User: The target is nitrate reductase from Alcaligenaceae, possibly one domain of it.

Target sequence: MAGESNHGKSYQHLRVAMRIASLLVRTGNMIEAEQAVSAIPGVEIHARDEKSGTLLVTVEDGEGYAVADSLSAISLAKPVLCATLIYEHTEELPEPMGA

Starting binder: PPSRRFLEFRRAHRRAFEMIGEIREEAGELDLELMKAAARELIGEYEDPELREAIAAIFEVVFETLGPSPEEAEELRRYLEELLAQ

Predicted starting complex, target first:
């Protein structure tokens, strides 16, 4: 069973995208920022510079969460002074097969 | 599941940040020559121009922000431009 050969309908090349972004996050409180940022879906912290108050993080799409929403959440987190997007890669994926 | 190309982007982003963090921890600062060497090594692992550009952007922006001076940031930027042209 090859799955439903077309998921309904007109053939726009409907695509699911996967994104990863690298961010530089500045904070005045590293402990609070790490806690807040780590709680956001799709975020991983890879390096910390306590002297400057900086976290180097990646954000990825995942099930039930998107990079755009996670970026907004990071920027709005109370301990975050600013978040700088360094690079974003977006990959368009084939439409997923049903489970 | 993510494509092989996406997994390479994930690895490149992670590796770049990890290398920068290691330089900071071991040298106590972001040393320009260590940044150049790390960037050259990681960029050299990839042929894909977008992967190479992503890595260069990470090193450049982090060093411009956390490095010791604008003069050294300009030197790193020029070095990365030369690497990408190869």
């Amino acid at each position: 069973m090859a799955g439903e050969s077309n998921h309904g309908k007109s053939y726009q090349h409907l695509r699911v995208a996967m994104r990863i972004a690298s961010l530089l996050v500045r904070t005045g409180n590293m402990i609070e920022a790490e806690q807040a940022v780590s709680a956001i879906p799709g975020v991983e912290i890879h390096a910390r510079d306590e002297k400057s108050g900086t976290l180097l993080v990646t954000v990825e799409d995942g099930e039930g969460y998107a990079v755009a929403d996670s970026l907004s959440a990071i920027s709005l987190a109370k301990p975050v002074l600013c978040a700088t997007l360094i690079y974003e890669h977006t990959e368009e994926l084939p439409e997923p097969m049903g489970a | 599941p993510p494509s092989r190309r996406f997994l390479e982007f994930r690895r490149a982003h992670r590796r770049a940040f990890e290398m920068i963090g290691e330089i900071r921890e071991e040298a106590g600062e972001l040393d320009l020559e260590l940044m150049k060497a790390a960037a050259r090594e990681l960029i050299g692992e990839y042929e894909d121009p977008e992967l190479r550009e992503a890595i260069a952007a990470i090193f450049e922006v982090v060093f411009e922000t956390l490095g010791p001076s604008p003069e050294e940031a300009e030197e790193l930027r020029r070095y990365l431009e030369e690497l990408l042209a190869q």

All structures and binding effects here are computed, and none is measured.

In the first step, is swapping I to V at position 58 predicted to compromise recognition of the target?

Reply: Yes, predicted recognition is compromised. From the binder's third helix, I58 rests against target S22 and I86. Valine, a carbon shorter, keeps only I86, suggesting that reach matters here. The starting binder remains the reference.

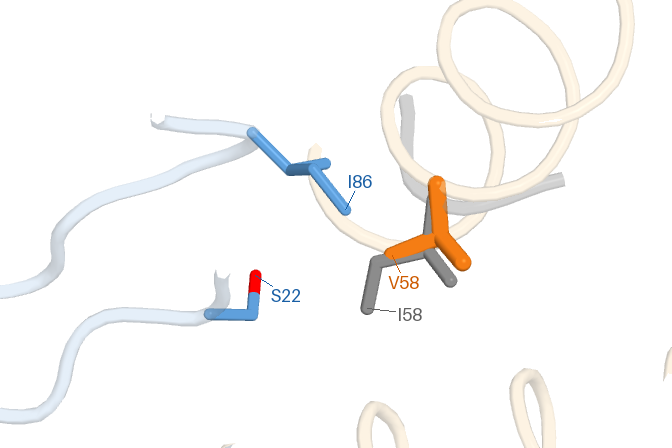
I to V at position 58, with the old side chain gray, the new one orange and target S22 and I86 blue. Only one of the repeated predictions is pictured each time, with dashes for its possible hydrogen bonds; some don't hold up in repeat predictions, and the text doesn't count them.

User: Does the variant with L to Y at position 66 lose predicted affinity?

Reply: Yes, a great deal. L66, in the third helix, touches target T54. Tyrosine adds a hydrogen bond there and reaches target L24 and S52, but binder H13 and I58 lose contacts. The ring may be too bulky to let the binder settle.

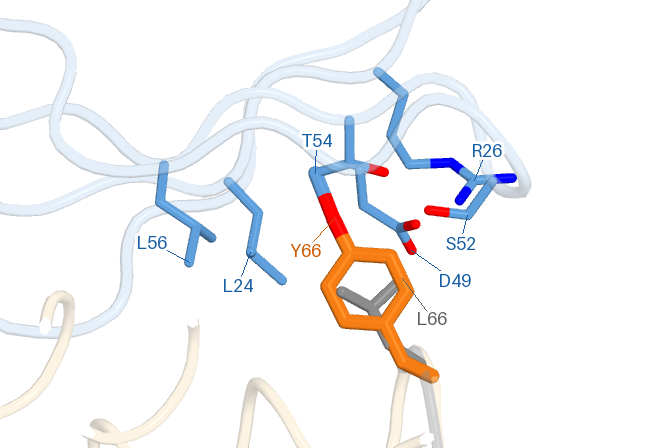
L to Y at position 66, beside target L24, S52 and T54.

User: How does F to Y at position 9 alter the modelled interaction?

Reply: It is diminished. This first-helix ring keeps target H89 and adds Y87, while binder H13 and I58 lose packing against target S22. Accommodating the hydroxyl may shift the helices.

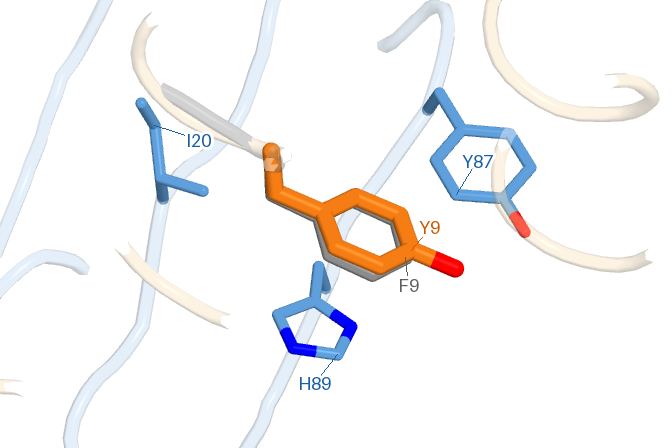
F to Y at position 9, beside target Y87 and H89.

User: Does V to L at position 62 compromise predicted recognition?

Reply: Yes, severely. V62, in the third helix, meets target L56, and leucine also reaches target L24. However, binder H13 parts from target Y87, and binder I58 from target S22, so the larger side chain may act as a wedge.

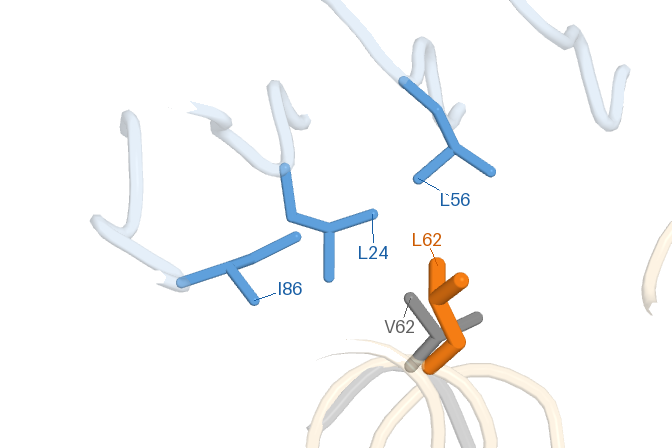
V to L at position 62, beside target L24, L56 and I86.

User: Does F to M at position 6 cost predicted affinity?

Reply: Yes, the predicted loss is large. In the first helix, F6 covers target M18, R19, I20, H89 and E91, and its backbone hydrogen-bonds to E91. Methionine keeps all but R19, while binder I58 and V62 also lose contacts. A flexible chain may brace this version of the binder less well than a ring.

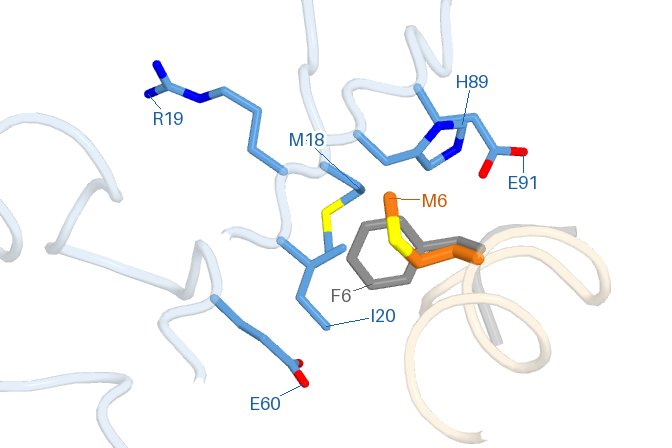
F to M at position 6, beside target M18, R19, I20, H89 and E91.

User: What does R to A at position 14 do to the modelled interaction?

Reply: It enhances it, and this becomes the reference. R14, in the first helix, forms a salt bridge with target E44 and touches H46. Alanine keeps only H46, and binder F6 gains target E60. The bridge may not repay the cost of immobilizing a long, charged chain.

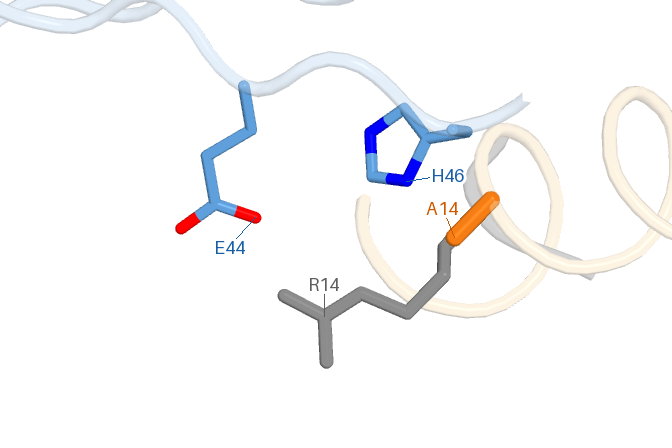
R to A at position 14, beside target E44 and H46.

User: Do A to E at position 54 and V to R at position 62 together compromise predicted recognition?

Reply: Yes, severely, and the model cannot place the binder reliably. In the reference's third helix, A54 sits against target Y87, and V62 grazes target L24, L56 and I86. Long, charged chains probably suit these largely hydrophobic surroundings poorly, but neither swap can be blamed individually.

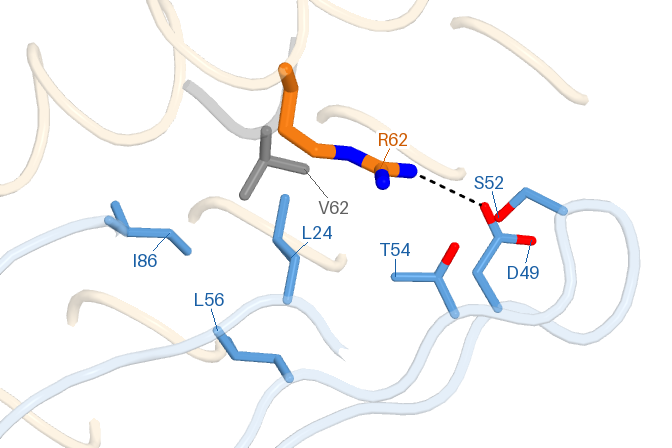
V to R at position 62, beside target L24, L56 and I86.

User: Is R to Y at position 10 expected to lose affinity?

Reply: Yes, the expected loss is large. R10, in the first helix, lies against target I20 and forms a salt bridge with E60. Tyrosine keeps I20, touches H46 and hydrogen-bonds to E44, but gives up the bridge. Binder F6, H13 and I58 also lose contacts, so both charge and shape may matter.

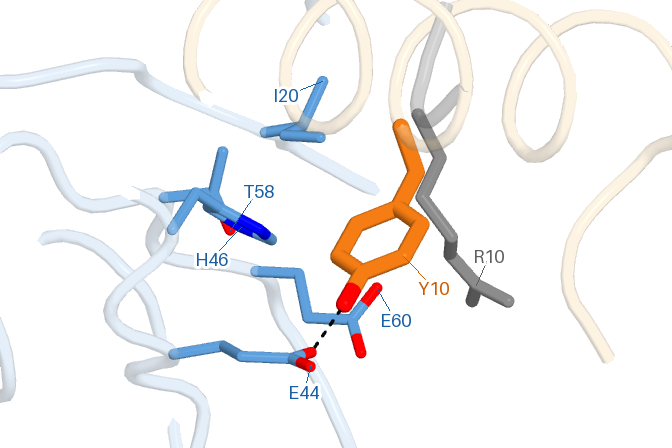
R to Y at position 10, beside target I20, E44, H46 and E60.

User: How do R to L at position 24 and T to E at position 65 alter the modelled interaction?

Reply: They enhance it, giving a new reference. In the first helix, leucine still touches target D49 but lacks arginine's salt bridge to it. In the third, glutamate keeps threonine's contact with target L24 and adds a salt bridge and a backbone hydrogen bond with target R26. That pairing plausibly helps, though the swaps are not tested separately.

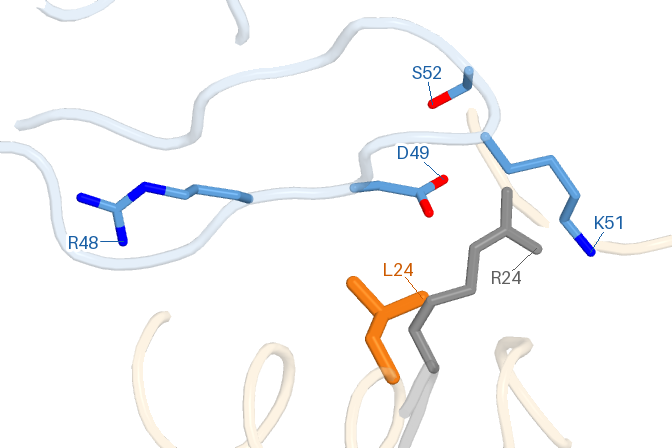
R to L at position 24, beside target D49.

User: Do F to L at position 17 and A to G at position 54 compromise predicted recognition?

Reply: No, it is about the same, and the reference stays. In the first helix, leucine keeps target H46, L56 and V57 but loses the ring's contacts with S22, T58 and I86. Glycine only grazes target Y87, which alanine rests against. Binder I20 gains target L56, perhaps compensating, but the contacts do not fully explain the tolerance.

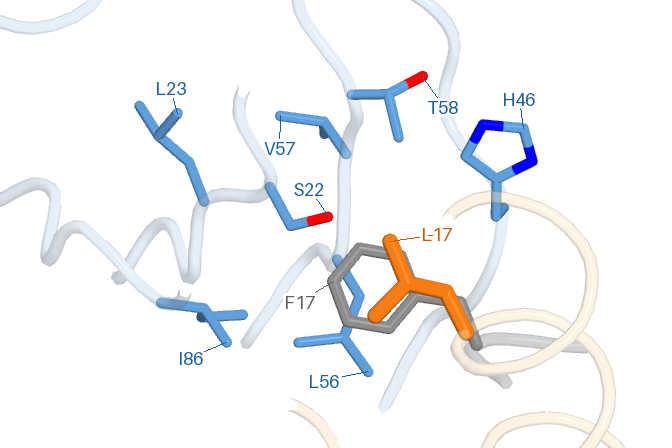
F to L at position 17, beside target S22, H46, L56, V57, T58 and I86.

User: Does the variant with R to K at position 5 lose predicted affinity?

Reply: No, predicted affinity is essentially preserved, and the swap is not kept. Both side chains are positive and only brush target H89 and E91 from the first helix. A new backbone hydrogen bond between binder G28 and target K51 brings no clear benefit.

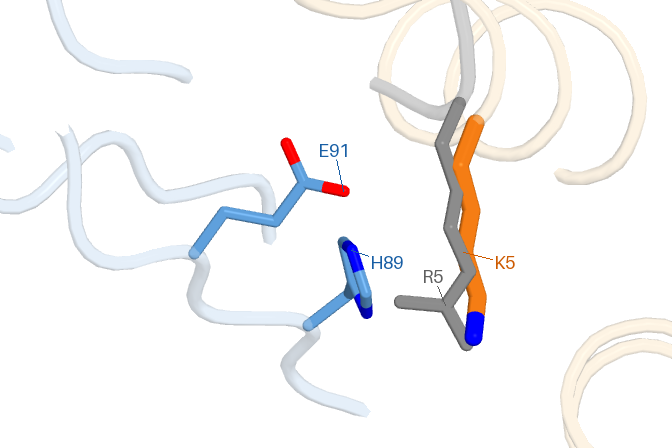
R to K at position 5, beside target H89 and E91.

User: How does L to F at position 66 change the modelled interaction?

Reply: It is greatly diminished. The ring keeps target T54 and adds target L24, but binder V62 loses target L56, and binder E65 loses its salt bridge to target R26. Since tyrosine also fares badly, ring bulk is a likelier problem than the hydroxyl.

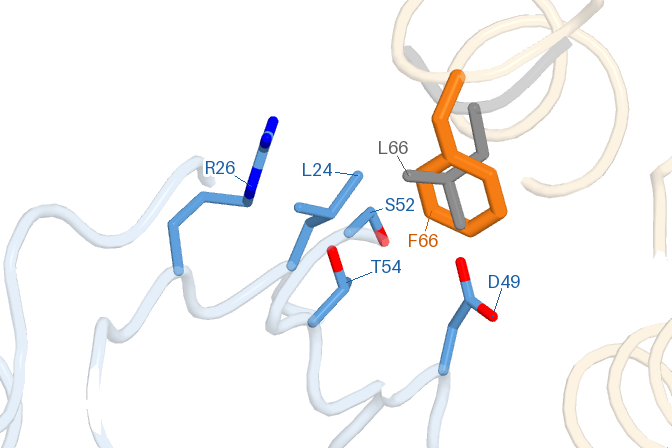
L to F at position 66, beside target L24, R26 and T54.

User: Do R to K at position 10 and L to E at position 24 compromise predicted recognition?

Reply: Yes, severely. Lysine preserves the contact with target I20 and the salt bridge to E60. Glutamate, however, puts a negative charge beside target D49, where leucine is neutral. Repulsion is the likelier cause, though lysine may contribute.

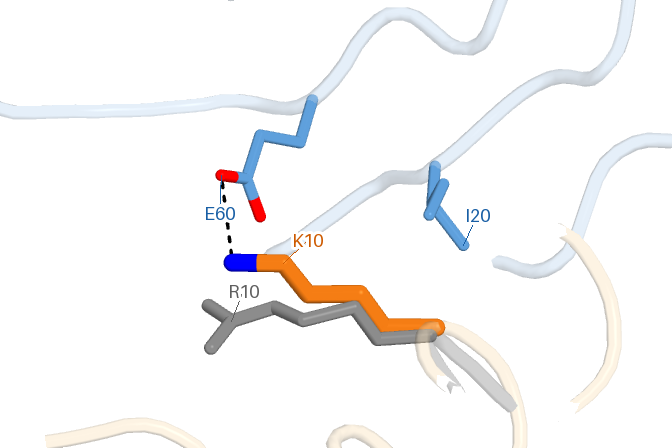
R to K at position 10, beside target I20 and E60.

User: Does E to Y at position 50 cost predicted affinity?

Reply: Yes, a great deal. Both residues only skim target Y87 from the third helix. Binder I58 loses target S22, and binder L66 gains target L24, but these shifts hardly explain so large an effect.

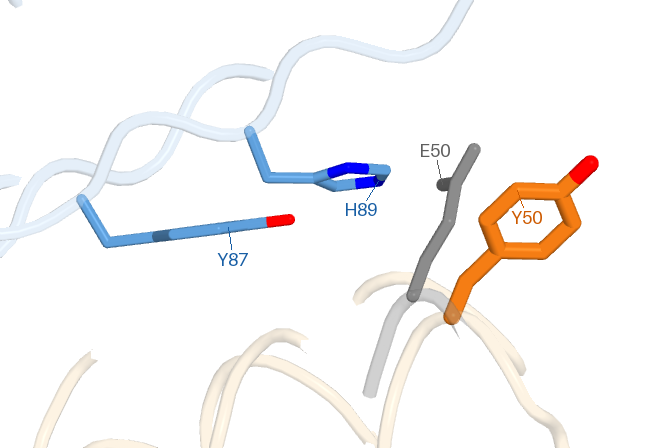
E to Y at position 50, beside target Y87 and H89.

User: What does H to F at position 13 do to the modelled interaction?

Reply: It enhances it, and this becomes the reference. H13, in the first helix, hydrogen-bonds to target S22 and touches Y87. Phenylalanine gives up that bond but spreads across target I20, A21, S22, T58 and Y87. Broad nonpolar coverage of these strands appears to outweigh the polar link.

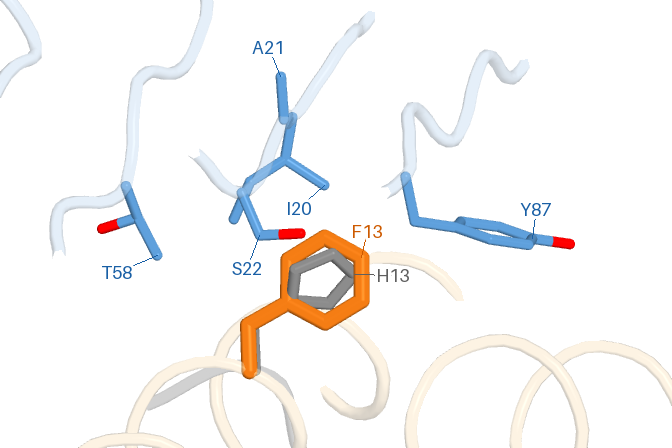
H to F at position 13, beside target I20, A21, S22, T58 and Y87.

User: Do F to M at position 6 and E to M at position 53 compromise predicted recognition?

Reply: No, it is roughly unaffected, so the reference stays. Binder M6 trades target E60 for H89 and keeps the other contacts, including R19, which it loses in the earlier step. Position 53, in the third helix, only grazes target Y87 either way. Methionine's better showing at position 6 could reflect the intervening swaps or its partner swap.

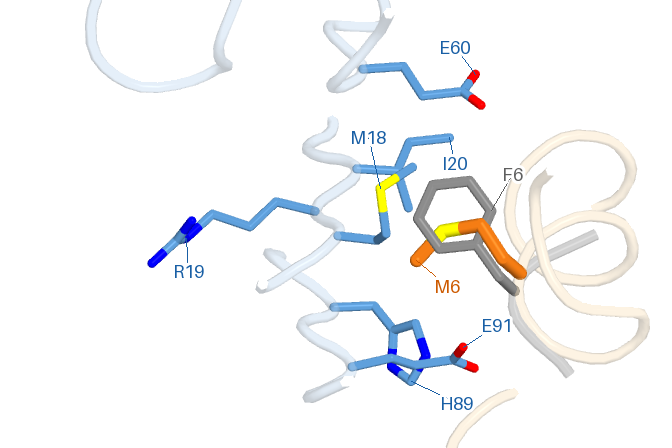
F to M at position 6, beside target M18, R19, I20, E60, H89 and E91.

User: Which design is best overall, and what does this target want?

Reply: The best carries H to F at position 13, R to A at position 14, R to L at position 24 and T to E at position 65. It is predicted to bind far better than the start, with a confidently modelled interface.

Final binder: PPSRRFLEFRRAFARAFEMIGEILEEAGELDLELMKAAARELIGEYEDPELREAIAAIFEVVFEELGPSPEEAEELRRYLEELLAQ

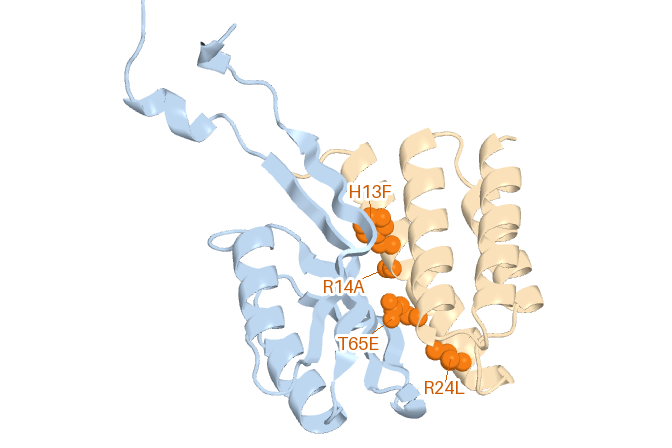
The final complex, with the target pale blue, the binder pale orange and side chains that differ from the start as orange spheres.

The predictions favor a largely nonpolar face laid across the target's strands. On the binder's first helix, that means phenylalanine at 6, 9 and 13, covering target M18 to S22, Y87 and H89, with a small alanine at 14. F17 contacts the target broadly, although leucine there and methionine at 6 are each tolerated in a paired swap. On the third helix, they favor closely sized aliphatic residues: I58 against target S22, V62 against target L56 and L66 against target T54.

The favored charge pairs are binder R10 with target E60 and binder E65 with target R26, the latter introduced alongside leucine at 24. The salt bridges to target E44 and D49 appear dispensable.

The predictions disfavor rings at binder position 66, shortening 58, enlarging 62, and tyrosine at 9, 10 or 50. Judging from paired swaps, it is also best to avoid charging 54 and 62 together or placing an acid beside target D49.